Scientist: How does a small protein grip a mostly helical site where leucines and alanines lie among charged and polar side chains? It has to cover the greasy parts without leaving polar groups stranded.

The target is a CatB-related O-acetyltransferase from Dermacoccaceae: MKLNRSGRLYQAARQARGVLVARSKSLRDIAPTASVHHSSRVSPDLVAGDYVYIGPDCTIAPGVSIGSYTLLAPRVAIIGDDHSVNVVGTPIQFTGRPPQQRTRIGRDAWIGYGVVIVRGVTIGNGVVIGAGAVVTRDVPPYQIWAGIPARHLRDRFTPDEQVRHESSLDAQDFTVTFAHTQAIHD

The starting design is a 64-residue minibinder: MDEYMIRAVDIFMDAIEELGVESREELDELFDELMEEINEDEPEVRYYMGEFYKSIVKLLDEND

Folding the sequences together gives this model.
């Protein structure tokens, strides 16, 4: 029998699961509707809006905020600069750690499988990052980027479509529906 | 991560999906059945099953 994933019971069960996982990871600043897969290593200071999904085997460094509705596919890494490379006379390992910059990902983004994001960048609302890309600089809203290093491929919407899309998100004029997990593979 | 919690949650969620549980009455019946089937030697799984059930019920009641 096909489960109604728009139904109140399934949504409650999904949220209950997310709350338990968040508690086990000491996540204090994520929305109750956000879902973090238990296998992912996430910093306790993670900020996540409504319906954020973080898939399996992600690694999320400190100082990250993620806007509502954003999807991180499996094996996404948000990493940082651990050491300076500019200290003459000091091996990299011994340069200490530079001040950390915050990483921001906007709402309604899709970060593809295995993407690496260098800490400190801003990824705008509605961005799509193709699988396996390496993001080393800020990504403007509603662009689709891919590659190593990631570069702009195309825009997600025409300007008029973007305005209508943003208005719908601001008004929350959409139905919450969760996709079925397929039995063949993830 | 507590593997007993993950196991309890996976068992319950899989059953909800497989049986198509959509009502509070069906949820209550499923919970009772699962608690009868879980080995009494696994108190951690039983504990997390209970906590998960309570959380679902709380959310259903809050959204009424």
């Amino acid at each position: 029998m096909k489960l109604n994933r728009s139904g109140r019971l399934y949504q409650a069960a999904r949220q209950a699961r997310g709350v338990l996982v968040a508690r086990s990871k000491s996540l204090r600043d994520i929305a109750p509707t956000a879902s973090v897969h238990h296998s992912s290593r996430v910093s306790p200071d993670l900020v996540a809006g409504d319906y954020v999904y973080i898939g399996p085997d992600c690694t999320i460094a400190p100082g990250v905020s993620i806007g509502s509705y954003t999807l991180l596919a499996p094996r996404v890494a948000i990493i940082g600069d651990d050491h300076s490379v500019n200290v003459v006379g000091t091996p990299i390992q011994f340069t200490g750690r530079p001040p950390q910059q915050r990483t921001r990902i906007g709402r309604d983004a899709w970060i593809g499988y295995g993407v690496v994001i260098v800490r400190g960048v801003t990824i705008g609302n509605g961005v799509v990052i193709g699988a396996g890309a390496v993001v080393t600089r800020d990504v403007p809203p509603y662009q689709i980027w891919a590659g190593i290093p990631a570069r702009h491929l195309r825009d997600r919407f025409t300007p008029d479509e973007q305005v209508r899309h943003e208005s719908s998100l601001d008004a929350q004029d959409f139905t919450v529906t969760f996709a079925h997990t397929q039995a063949i593979h993830d | 991560m507590d593997e007993y919690m993950i196991r309890a949650v996976d068992i319950f969620m899989d059953a909800i999906e497989e049986l198509g549980v959509e009502s509070r009455e069906e949820l209550d019946e499923l919970f009772d059945e699962l608690m009868e089937e879980i080995n009494e030697d696994e108190p951690e799984v039983r504990y997390y099953m209970g906590e998960f059930y309570k959380s679902i019920v709380k959310l259903l009641d809050e959204n009424d």

Colleague: Its first and third helices lie against the target's helical stretch from R8 to S24, with further contacts to the N-terminal loop and H38. Every structure and outcome here is computed, and none is measured at the bench. Each variant is compared with the reference, the best design so far.

Scientist: What about S23T+D64A? Binder loop residue S23 grazes target L9, and the terminal D64 forms a salt bridge with target R8.

Colleague: The pair is predicted to be tolerated, so the reference stays. T23 still grazes L9, while A64 hardly reaches R8. A salt bridge at a chain end may be too exposed to contribute much.

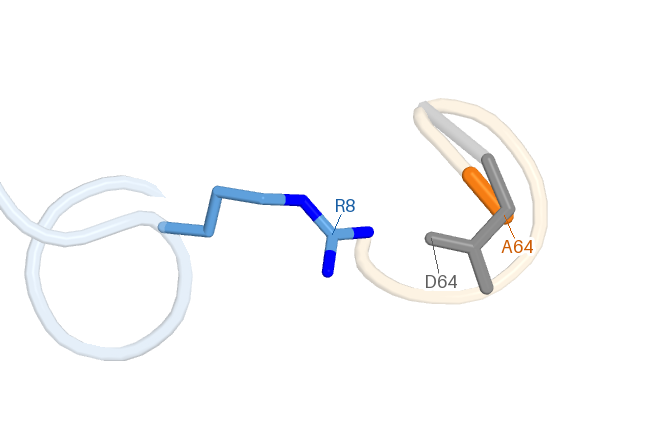
D64A beside target R8, with the old side chain gray, the new one orange and target residues blue. The close-ups each come from a single predicted structure, whose polar contacts are dashed; the text counts only contacts that most of the models share.

Scientist: And F52E? In the binder's third helix, F52 rests against target A16, R17 and L20.

Colleague: That is predicted to be severely damaging, and no reliable pose emerges. Glutamate might seem a partner for R17, but the ring probably serves to cover nonpolar surface, where a charge would be costly to bury.

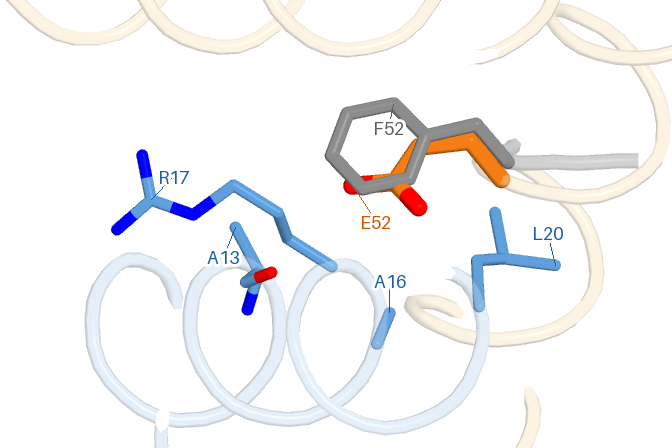
F52E with target A13, A16, R17 and L20.

Scientist: Take I16V+I56M. Binder I16, in the first helix, touches target L9, and I56, in the third, touches target A13.

Colleague: Together they are predicted to be very damaging, leaving the binder without a dependable placement. Shortening one isoleucine and making the other longer and more flexible may upset the packing, but neither can be blamed alone.

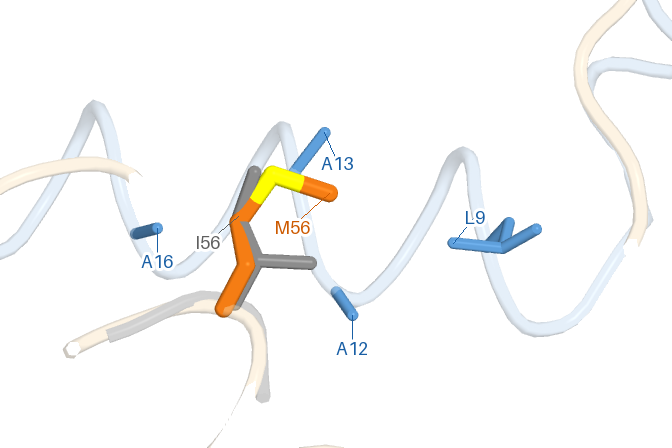
I56M with target L9, A12, A13 and A16.

Scientist: What does E22H do? Binder loop residue E22 hydrogen-bonds to the backbone of target N4.

Colleague: It is predicted to be damaging. H22 lies against target S6 instead. Binder E17 also gains a hydrogen bond to target Y10, but loses its L3 contact and its salt bridge with R5. Histidine seems to disturb the fit along the target's N-terminal loop.

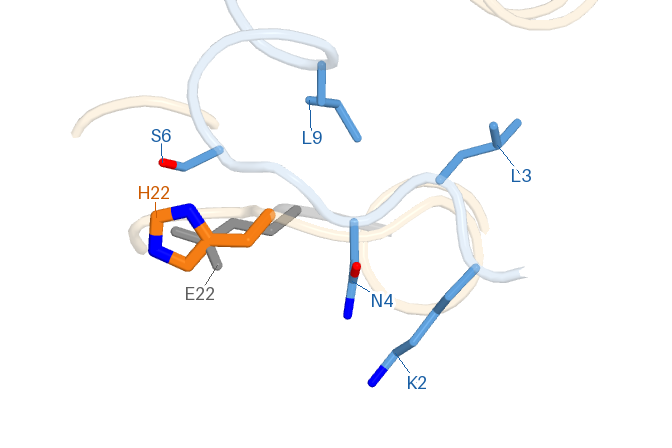
E22H with target K2, L3, N4, S6 and L9.

Scientist: Suppose that backbone-bonding E22 changes in E22M+R24P. Binder R24, in the second helix, only brushes target L9.

Colleague: The combination is predicted to be highly damaging, with no trustworthy pose. Methionine lacks a good hydrogen-bonding group and proline constrains the backbone, so either or both could be responsible.

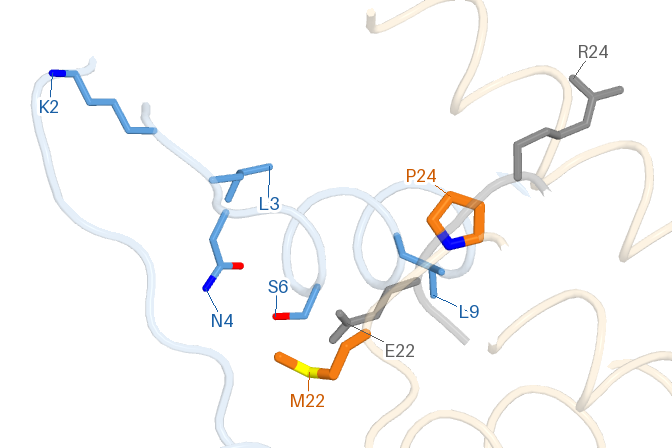
E22M and R24P with target K2, L3, N4, S6 and L9.

Scientist: How about L60F? Binder L60, in the third helix, contacts target R8, L9 and A12, with a backbone hydrogen bond to R8.

Colleague: The ring is predicted to be tolerated, without improving on the reference. F60 keeps the hydrogen bond and the R8 and L9 contacts, but loses A12. There appears to be room for either hydrophobic shape.

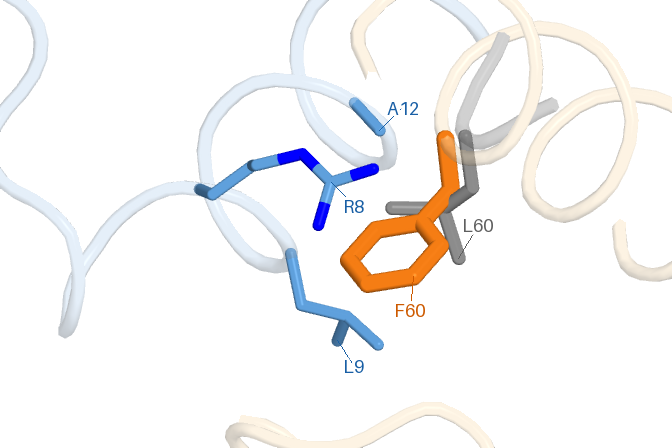
L60F with target R8, L9 and A12.

Scientist: And M13I? Binder M13 extends from the first helix to target A13 and R17.

Colleague: Here the replacement is predicted to be severely damaging, and the complex has no convincing arrangement. Both residues are hydrophobic, so shape is the likely issue. Isoleucine branches near the backbone and may be unable to follow methionine's path to the target.

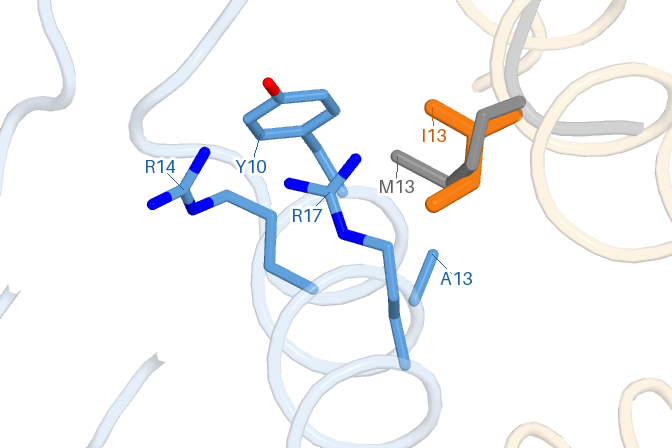
M13I with target Y10, A13, R14 and R17.

Scientist: Consider M5W+S55N. Binder M5, in the first helix, sits against target L20 and V21, while S55, in the third, skims target A16.

Colleague: This variant is predicted to be damaging. W5 keeps both contacts and adds target S24, and N55 skims A16 and L20. The broader contact does not explain the setback, and the two effects cannot be separated.

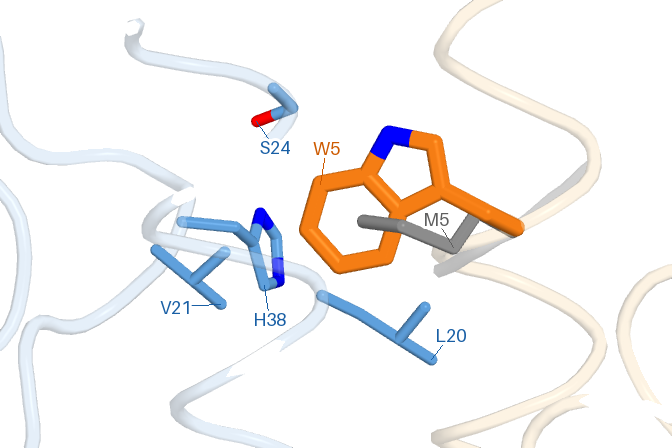
M5W with target L20, V21, S24 and H38.

Scientist: What happens with I6L? Binder I6, in the first helix, leans on target H38.

Colleague: Leucine is predicted to be damaging there. L6 still meets H38, so the contacts offer no explanation. The two isomers may simply fit the space differently.

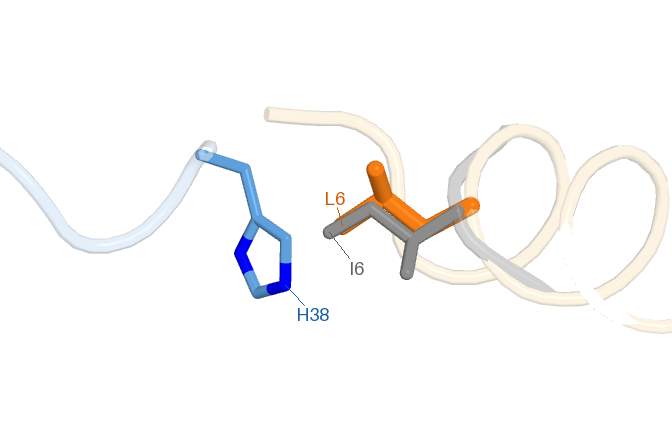
I6L beside target H38.

Scientist: Then V21Y+F52R? Binder loop residue V21 touches target L9, and F52 covers target A16, R17 and L20.

Colleague: Those replacements are predicted to be strongly damaging. The binder adopts a different pose, with Y21 only grazing target R5 and L9, and R52 making no lasting contact. As with F52E, a charge probably suits that patch poorly, though V21Y may contribute.

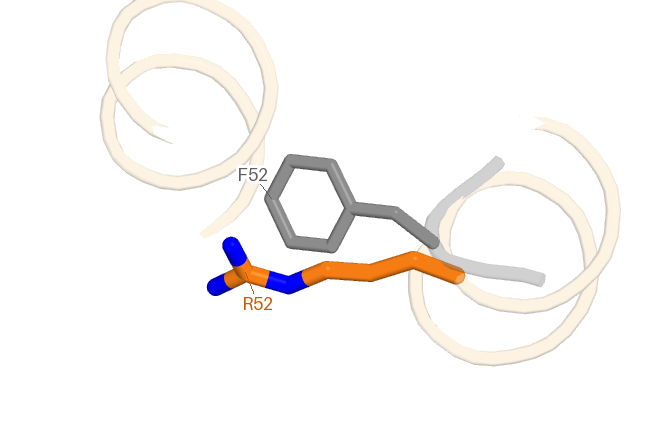
F52R with the old binder laid onto the new pose and no target residue close enough to be drawn.

Scientist: What of L19A? Binder L19, in the first helix, makes only glancing contact with target M1.

Colleague: Trimming it is predicted to be tolerated, leaving the reference in place. A19 has no consistent target contact, which suggests the leucine adds little to the interface.

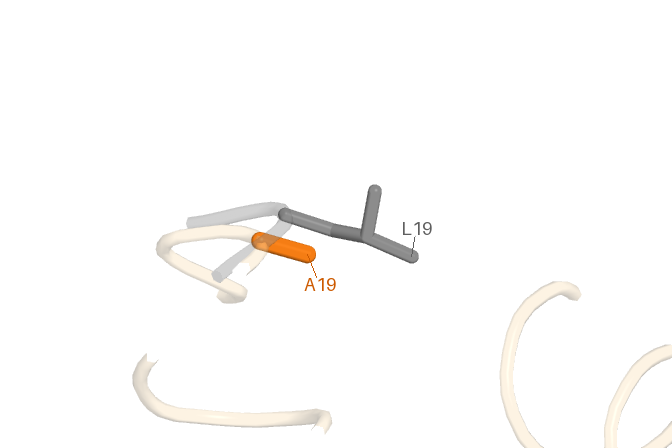
L19A, with no target residue close enough to be drawn.

Scientist: And L27A, where binder L27 reaches from the second helix to target L9?

Colleague: It is predicted to be tolerated, with no real gain. A27 still touches L9, although binder M5 loses target V21 and binder I16 loses L9. The full leucine side chain seems unnecessary here.

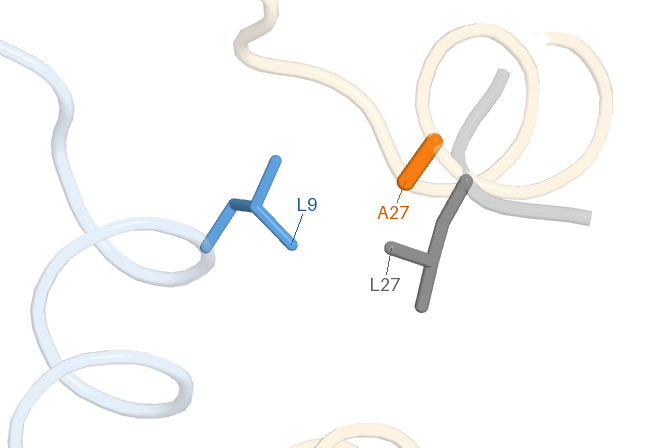
L27A beside target L9.

Scientist: How does V9Y fare? Binder V9, in the first helix, lies against target R17.

Colleague: Tyrosine is predicted to be tolerated, about level with the reference. Y9 touches target R17, L20 and V21. However, binder M5 trades L20 and V21 for S24, and binder E22 loses its bond to N4. The gains and losses may cancel, so the starting design remains the reference.

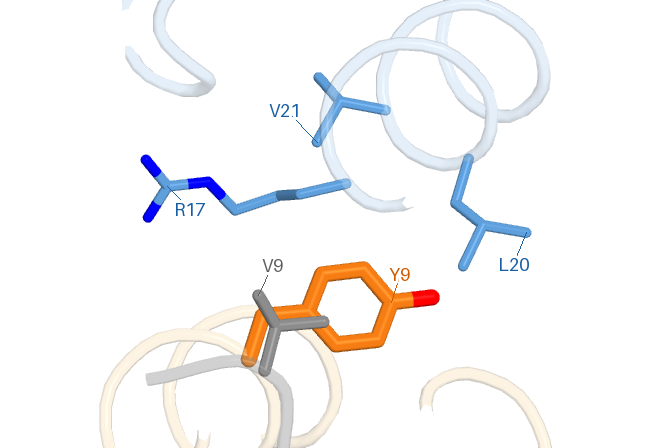
V9Y with target R17, L20 and V21.

Scientist: What about N63W? Binder N63, at the end of the third helix, scarcely touches target R8.

Colleague: This replacement is predicted to be advantageous, and the variant becomes the reference. W63 settles against target Q11 and A12. Binder F52 also picks up target A13, while binder E17 loses L3. The broad indole probably covers helical surface that asparagine leaves open.

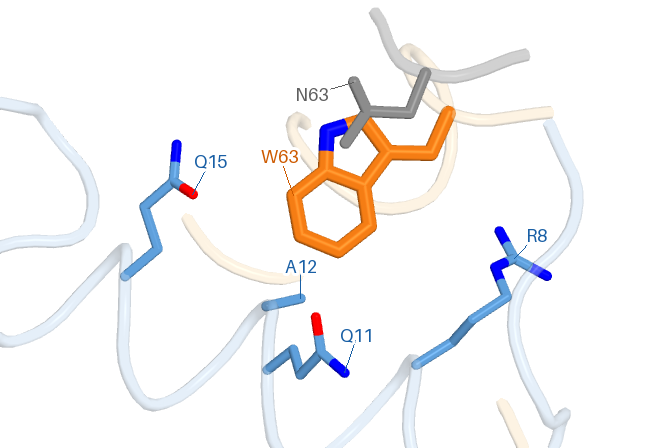
N63W with target R8, Q11, A12 and Q15.

Scientist: With W63 in place, what does I6Y+E22N do? Binder I6 touches target H38, and in this reference binder E22 rests against target S6.

Colleague: The pair is predicted to be advantageous and is carried forward. Y6 contacts target V21, S24 and H38 and hydrogen-bonds to S24. N22 bonds to the backbone of target K2 and N4 and nestles against L3 and N4.

Elsewhere, binder D10 gains a hydrogen bond to H38, E17 regains L3, and I56 adds A12. Binder M5 loses V21, I16 loses L9, and F52 loses A13. Tyrosine plausibly combines reach with a polar tip, and asparagine's short amide suits exposed backbone, but neither replacement is isolated.

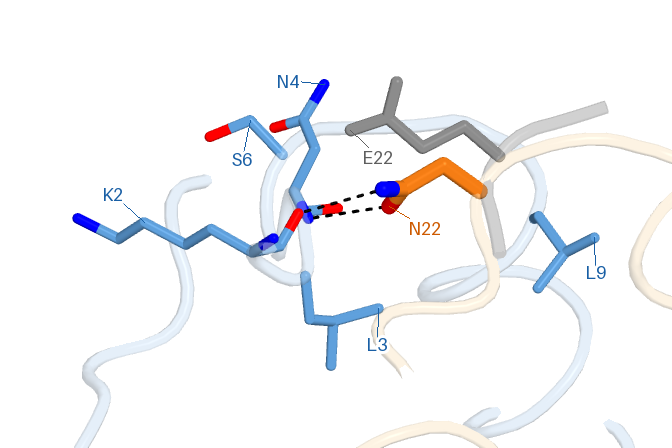
E22N with target K2, L3, N4, S6 and L9.

Scientist: Which design comes out best overall?

Colleague: The one carrying I6Y+E22N+N63W. It is predicted to be far better than the start, and its modelled interface is confident.

Its sequence is: MDEYMYRAVDIFMDAIEELGVNSREELDELFDELMEEINEDEPEVRYYMGEFYKSIVKLLDEWD

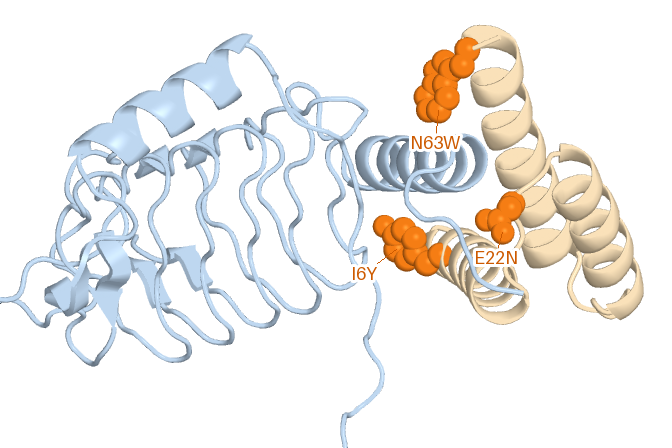
The whole final complex, with the target pale blue, the binder pale orange and side chains that differ from the start as orange spheres.

Scientist: So what does this target want from a binder?

Colleague: The predictions favor a nonpolar center, with binder M13 on target A13 and R17, and F52 on A16, R17 and L20. Binder I56, L59 and L60 continue that cover around target A12, and a large aromatic at binder position 63 extends it to Q11. At the ends of the site, they favor Y6 and N22 as a pair, offering hydrogen bonds to target S24 and the N-terminal backbone.

Binder positions 9, 19, 23, 27, 60 and 64 accept the replacements tried. The predictions argue against charge at 52, isoleucine at 13, leucine at 6 and histidine at 22, and against I16V+I56M, E22M+R24P and M5W+S55N as pairs. They favor side chains that match the local shape, since neither similar chemistry nor added contact assures a better design.